A binder for this copper metallochaperone from Oxalobacteraceae has to cover a chemically mixed surface. The β-strands of the site carry flexible, nonpolar methionines alongside histidines and an arginine, while strand edges and loops expose polar backbone. The problem is to bury the greasy parts without stripping water from polar groups that then find no partner.

Target sequence: MSLRSASLFVCALALSISAQAHEYQLGKLHIGHPYARATVPGQPSGGAFLSIENTGQETDKLIDVSSPAAKSTEIHTMSMDDNIMKMRQVNDIELKPASKLDMTPGNGYHIMLIGLTQPLKAGDKFPLTLTFQKAGKIEVSVHVTDMSGKQGEATHQH

Starting design, a 64-residue helical minibinder: SEAELRRTIRRFARMVIDQFGIEPTPERAEEVVDAVAERFRGEPLTRPIQFQIMETVALFLIGQ

All structures and binding effects described here are computed, and none has been measured. Each trial is a variant of the working design, the best-ranked sequence up to that point, and is compared with it. Substitutions are always in the binder.

Trial 1 makes Q52D, and predicted binding is essentially unchanged. Gln52, on the binder's third helix, lies against target Arg37 and Pro105. Aspartate forms a salt bridge with the arginine but, being shorter, gives up the proline, and the gain and loss may offset each other. The working design keeps Gln52.

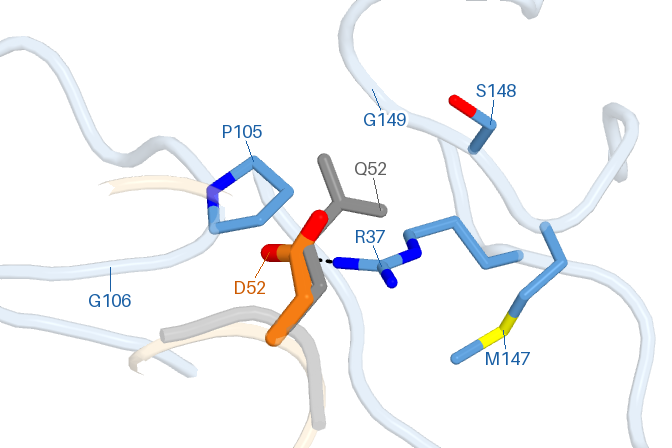
Q52D near target Arg37 and Pro105, with the old side chain in gray, the new one in orange and target residues in blue. The close-ups each come from a single predicted structure, whose polar contacts are dashed; the description keeps to bonds found in a majority of the models.

With M54W/F60Q, trial 2 is expected to give a weaker binder. Both positions are on helix 3. Tryptophan keeps the contacts of Met54 with target Met78 and Met85 and extends to Lys86 and Met87. Binder Phe60 spreads across the target loop at Val40, Gly42, Gln43 and Pro44, whereas glutamine meets only Gln43. Either the reduced loop coverage or the bulk of the indole could be responsible, and neither substitution is kept.

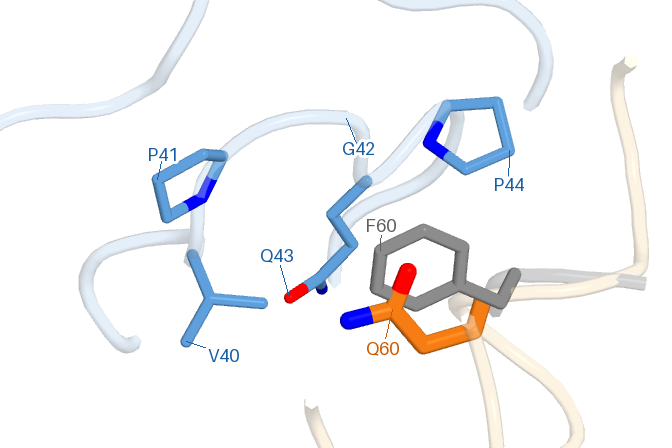
F60Q beside the target loop from Val40 to Pro44.

Trial 3 combines M15Q/A35V, and predicted binding is improved. On helix 1, Met15 simply rests against target Met85. Glutamine preserves that contact and adds hydrogen bonds to the backbone of target Asn83 and Met85, a natural role for an amide beside a strand edge. On helix 2, Ala35 hardly reaches target Val40 and Pro41, while the larger valine settles against both. Binder Arg11 also gains a hydrogen bond to the backbone of target Asn83. Either substitution could account for the improvement, and both enter the working design.

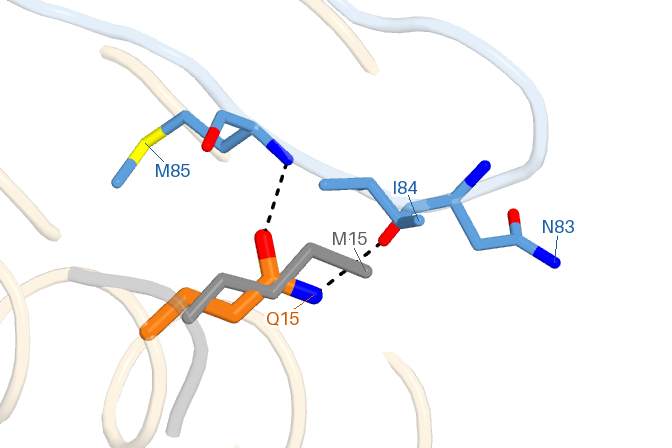
M15Q with target Asn83, Ile84 and Met85.

Q19L, in trial 4, leaves predicted binding about where it was. Gln19 on helix 1 hydrogen-bonds to the backbone of target Met85 and Met87, which leucine can only graze. Binder Gln50 picks up target Met80, but several other contacts lapse. The contacts do not explain why losing these hydrogen bonds costs so little. Gln19 stays.

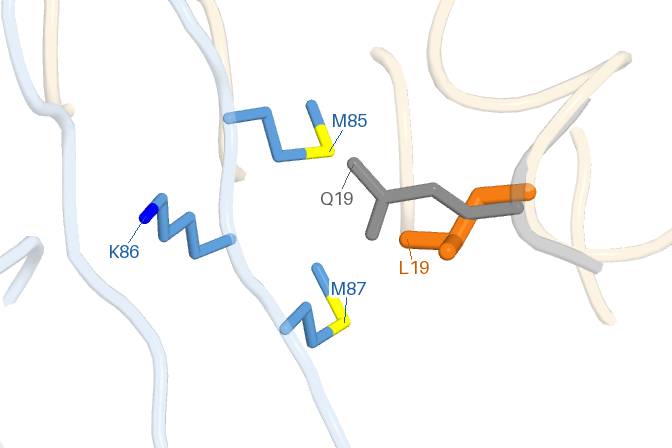
Q19L alongside target Met85, Lys86 and Met87.

Trial 5 introduces E55D, with no appreciable change in predicted binding. Glu55 on helix 3 lies against target Phe49 and Met78 and hydrogen-bonds to His110. Aspartate retains the histidine bond and exchanges the nonpolar contacts for a salt bridge with target Arg37. The exchange appears to be roughly even, and it is not adopted.

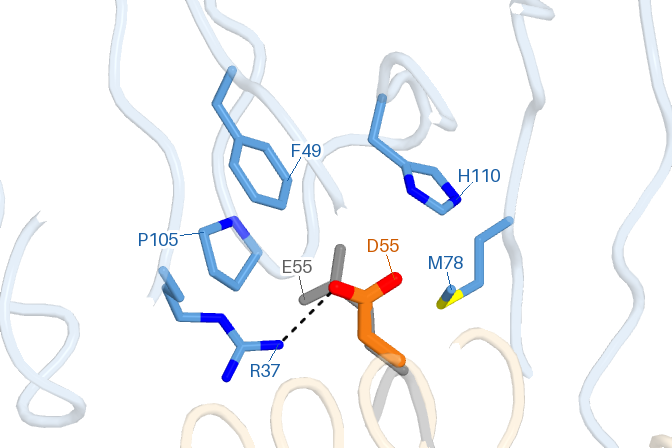
E55D among target Arg37, Phe49, Met78 and His110.

For V16I/Q52D in trial 6, predicted binding is about the same. Isoleucine at position 16 of helix 1 touches target Met85 just as valine does, so its extra carbon finds no new partner. Asp52 again turns a simple contact with target Arg37 into a salt bridge. Together with trial 1, this suggests that forming the ion pair is not sufficient in itself. The working design is left as it is.

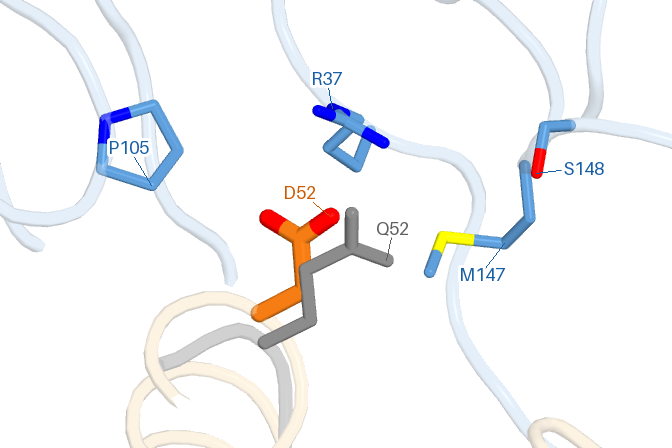
Q52D with target Arg37, Pro105 and Met147.

The Q52N/T56E variant of trial 7 is expected to be a weaker binder. On helix 3, Asn52 hydrogen-bonds to target Arg37 and touches Pro105, where glutamine only leaned on the arginine. A turn further along, Glu56 forms a salt bridge with the same arginine but loses the contact that threonine made with target Val40. Placing a charge near that nonpolar side chain may cost more than the bridge returns, although the two substitutions are not separated. Both are dropped.

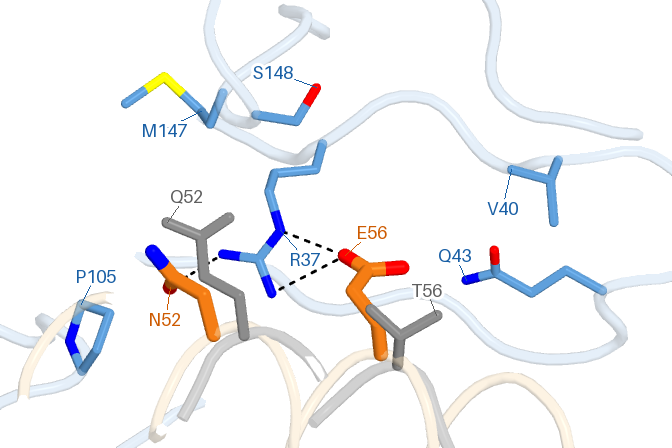
Q52N/T56E with target Arg37, Val40, Gln43 and Pro105.

Trial 8 makes E55L, and the result is expected to be a stronger binder. Leucine cannot keep the hydrogen bond from Glu55 to target His110, but it stays in contact with that ring, with Phe49 and with Met78, and it also reaches Pro105. These target residues form a largely nonpolar patch. A carboxylate is costly to remove from water, so a hydrocarbon side chain probably covers the patch at a lower price. Leu55 is carried forward.

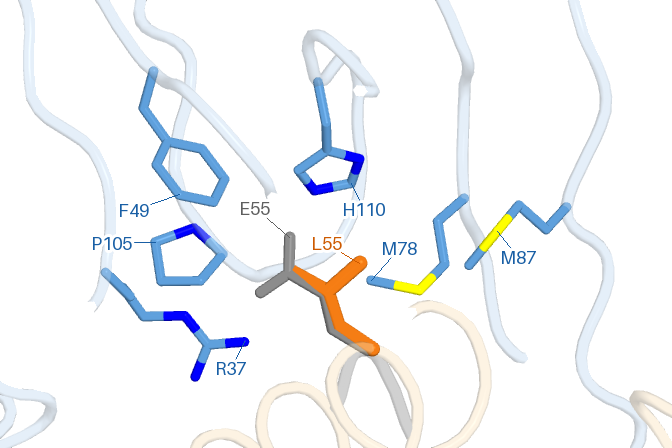
E55L among target Phe49, Met78, Pro105 and His110.

In trial 9, R28I/L55M has little effect on predicted binding. Methionine meets the same target residues as Leu55, consistent with a patch that accepts more than one nonpolar shape. On helix 2, Arg28 hydrogen-bonds to the backbone of target Gly42, while isoleucine makes no lasting contact. Binder Gln64 takes up a bond to that glycine, which may compensate. Arg28 and Leu55 remain.

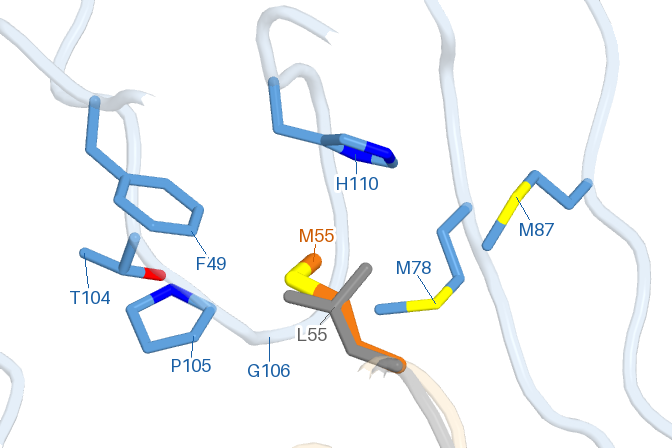
L55M with target Phe49, Met78, Pro105 and His110.

Trial 10 pairs R47L/I62S, and predicted binding is reduced. Leucine at position 47 of helix 3 touches target Met80, as arginine does. Position 62, in the binder's C-terminal loop, hydrogen-bonds to target Ser45 through its backbone, so that bond survives the change to serine. Elsewhere, binder Gln15 loses its bond to target Asn83, and binder Arg39 comes close to the like charge of target Arg37. These shifts or the loss of isoleucine's nonpolar bulk may matter, but the direct contacts give no clear cause. The pair is set aside.

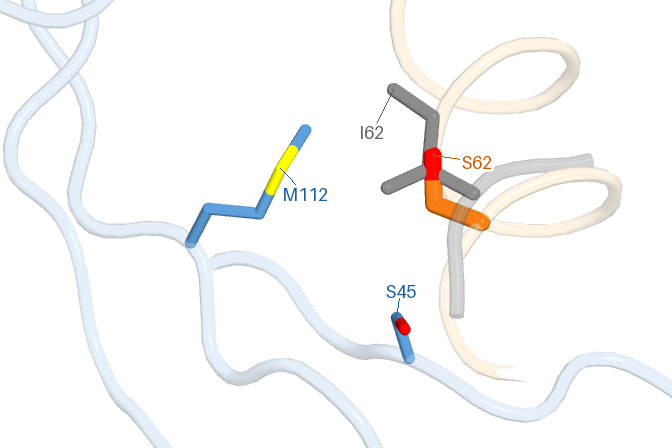
I62S next to target Ser45 and Met112.

I62W, tested alone in trial 11, is expected to make a weaker binder. The backbone bond to target Ser45 persists, and the indole adds a contact with target Met112, so the contacts do not account for the decline. One possibility is that the position suits a medium-sized aliphatic side chain better than a large, rigid ring. Ile62 is retained.

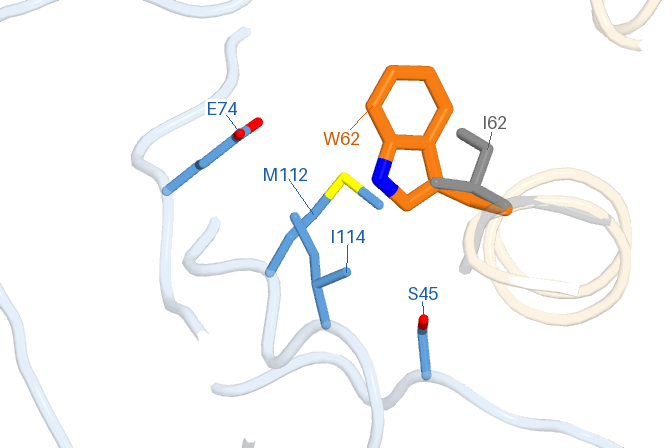
I62W with target Ser45, Glu74, Met112 and Ile114.

With Q52E in trial 12, predicted binding is improved. In the working design, Gln52 touches target Pro105. Glutamate holds that contact and adds a salt bridge with target Arg37. It is one methylene longer than aspartate, which plausibly lets it serve both partners where Asp52 served only the arginine. The aspartate variants also had an acidic Glu55 nearby, however, so length may not be the whole difference. Glu52 joins the working design.

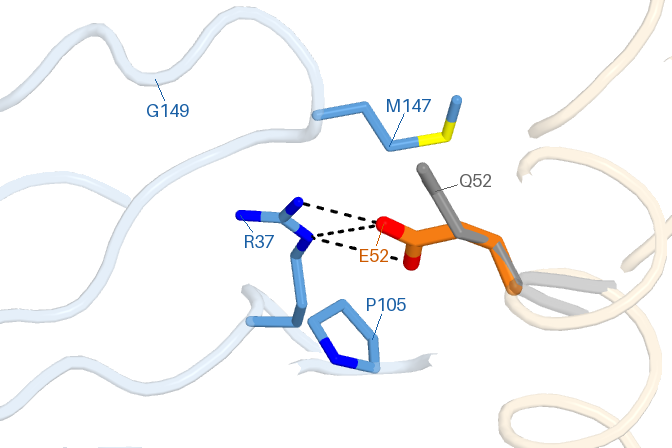
Q52E with target Arg37, Pro105 and Met147.

Trial 13 makes E43W, and predicted binding is effectively unchanged. Position 43 lies in the loop between the binder's second and third helices, where either side chain touches target Met147. The much larger ring finds no further partner, suggesting that this peripheral contact depends little on chemistry. Glu43 stays.

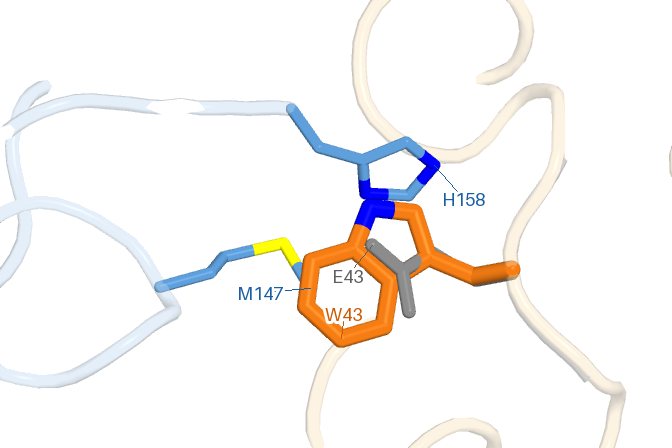
E43W near target Met147 and His158.

The R47I variant of trial 14 is expected to bind about as well as the working design. Arg47 lies along target Met80 and hydrogen-bonds to its backbone, whereas isoleucine has no persistent contact with the target. The arginine therefore seems to contribute little, which points tentatively to I62S as the costlier substitution in trial 10. R47I is not carried forward.

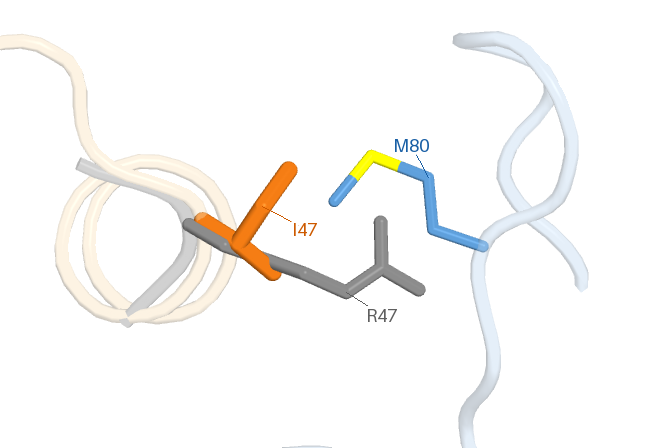
R47I beside target Met80.

Trial 15 introduces F60D, and predicted binding is sharply reduced. The phenyl ring covers target Val40, Gly42 and Gln43, while aspartate only skims the loop. Binder Arg28 also loses its bond to target Gly42, and binder Met54 parts from target Met80. A likely reading is that a short, charged side chain surrenders the ring's contacts and has no positive partner in this loop to make up for them. The working design keeps Phe60.

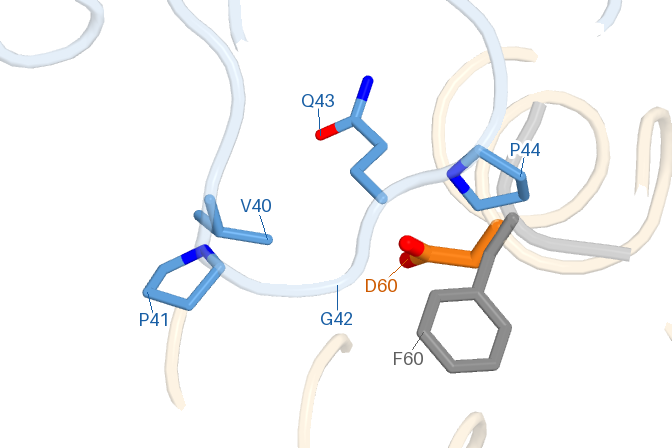
F60D facing target Val40, Gly42, Gln43 and Pro44.

F60N, in trial 16, leaves predicted binding roughly unchanged. Asparagine also covers less of the loop than phenylalanine, but it stays against target Gln43 and hydrogen-bonds to it. Since asparagine and aspartate are nearly the same size, the large loss in trial 15 probably reflects the charge and the lack of a compensating bond more than the missing ring alone. The result also cautions against blaming trial 2 entirely on F60Q. Phe60 remains in place.

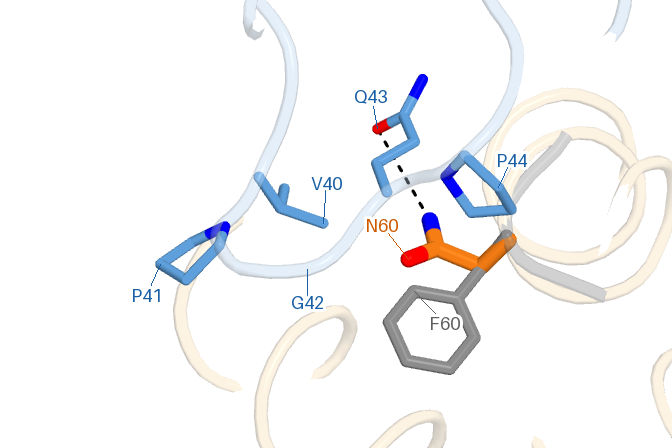
F60N with Gln43 and its neighbors in the target loop.

Trial 17 tests Q15Y, and predicted binding holds about level. Gln15 bonds to the backbone of target Asn83 and Met85. Tyrosine reaches further along the strand, lying against target Lys86 and bonding to the backbone of Met87. Other helix 1 contacts rearrange, with binder Phe12 moving onto target Met85 as binder Val16 and Gln19 lose their interactions with it. One way of engaging this backbone apparently stands in for another. Gln15 is kept.

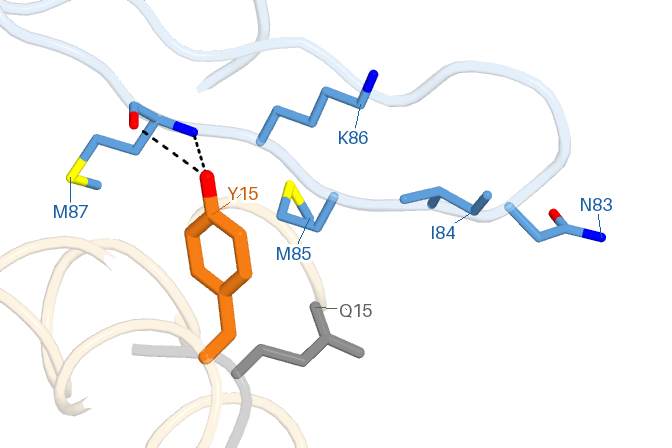
Q15Y along target residues Asn83 to Met87.

With Q15L/V16G, the variant in trial 18 is expected to be a much weaker binder. The leucine side chain cannot make glutamine's hydrogen bonds and only brushes target Met85, while glycine removes the valine that rested on the same methionine. Glycine also tends to destabilize helices, so helix 1 may suffer in both its contacts and its shape. The loss cannot be divided between the substitutions, and neither is adopted.

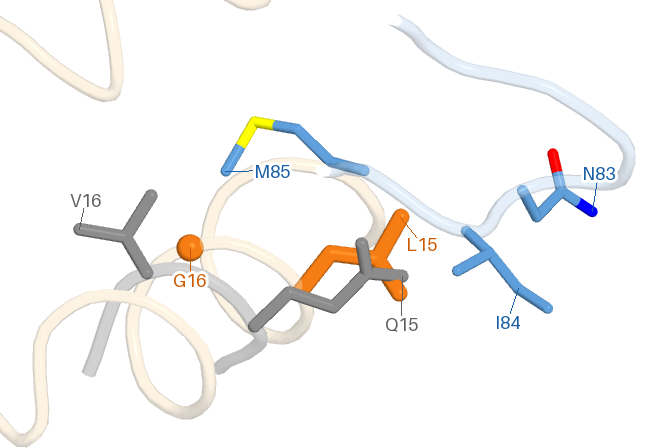
Q15L/V16G with target Asn83, Ile84 and Met85.

Trial 19 combines F20V/E52W, and predicted binding is reduced. Phe20 on helix 1 contacts target Met87, which valine does not reach. Tryptophan at position 52 lies against target Arg37, Phe49 and Pro105 but cannot form the salt bridge, and binder Leu55 loses touch with Pro105. Giving up the charge pair would fit trial 12, though the missing phenyl ring may contribute too. The working design stays as it was.

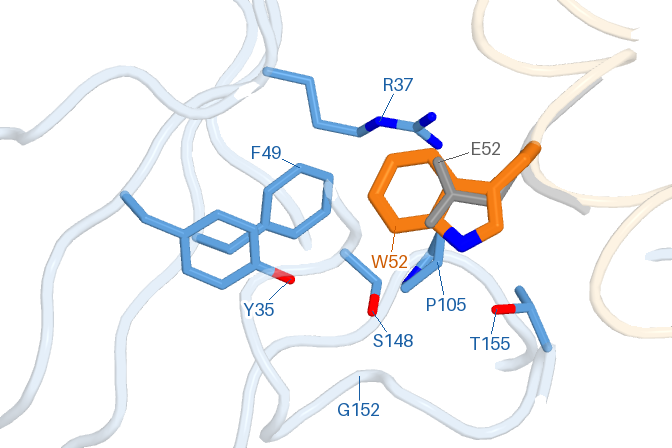
E52W among target Tyr35, Arg37, Phe49 and Pro105.

The best design overall is that of trial 12, which carries M15Q/A35V/Q52E/E55L. It is expected to be a much stronger binder than the starting design, and its interface is predicted with confidence.

Final sequence: SEAELRRTIRRFARQVIDQFGIEPTPERAEEVVDVVAERFRGEPLTRPIQFEIMLTVALFLIGQ

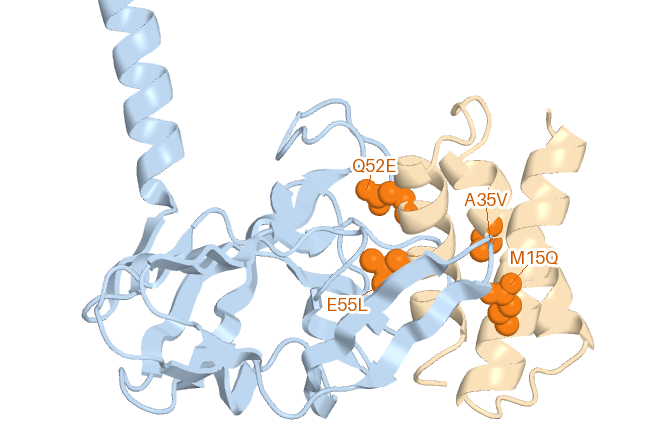
The whole final complex, with the target in pale blue, the binder in pale orange and the side chains that differ from the start as orange spheres.

Against this target, the predictions favor a nonpolar face on helix 3 with a well-placed acid beside it. The clearest evidence is at binder positions 55 and 52. Position 55 suits leucine, or apparently methionine, against target Phe49, Met78, Pro105 and His110. Position 52 suits glutamate, which pairs with target Arg37 while still touching Pro105. Around them, binder Phe51, Met54, Ala58 and Leu59 cover the target's methionines in the model, although none is varied on its own.

On helix 1, the favored arrangement has a side chain at position 15 that can hydrogen-bond to the target backbone, such as glutamine or tyrosine, with valine or isoleucine at 16 and Phe20 retained against target Met87. The target loop from Val40 to Pro44 is met by binder Val35, whose benefit is seen only together with Gln15, and by a neutral residue at 60, either phenylalanine for coverage or asparagine for a hydrogen bond. Isoleucine ranks best of the residues tried at binder position 62, while positions 19, 28, 43 and 47 appear more tolerant.

The predictions argue most strongly against aspartate at 60 and against leucine at 15 combined with glycine at 16. They also disfavor tryptophan at 62 and the pairs M54W/F60Q, Q52N/T56E, R47L/I62S and F20V/E52W. No variant that introduces a large aromatic ring improves predicted binding, and a new salt bridge accompanies an improvement only where the side chain also keeps its nonpolar contact.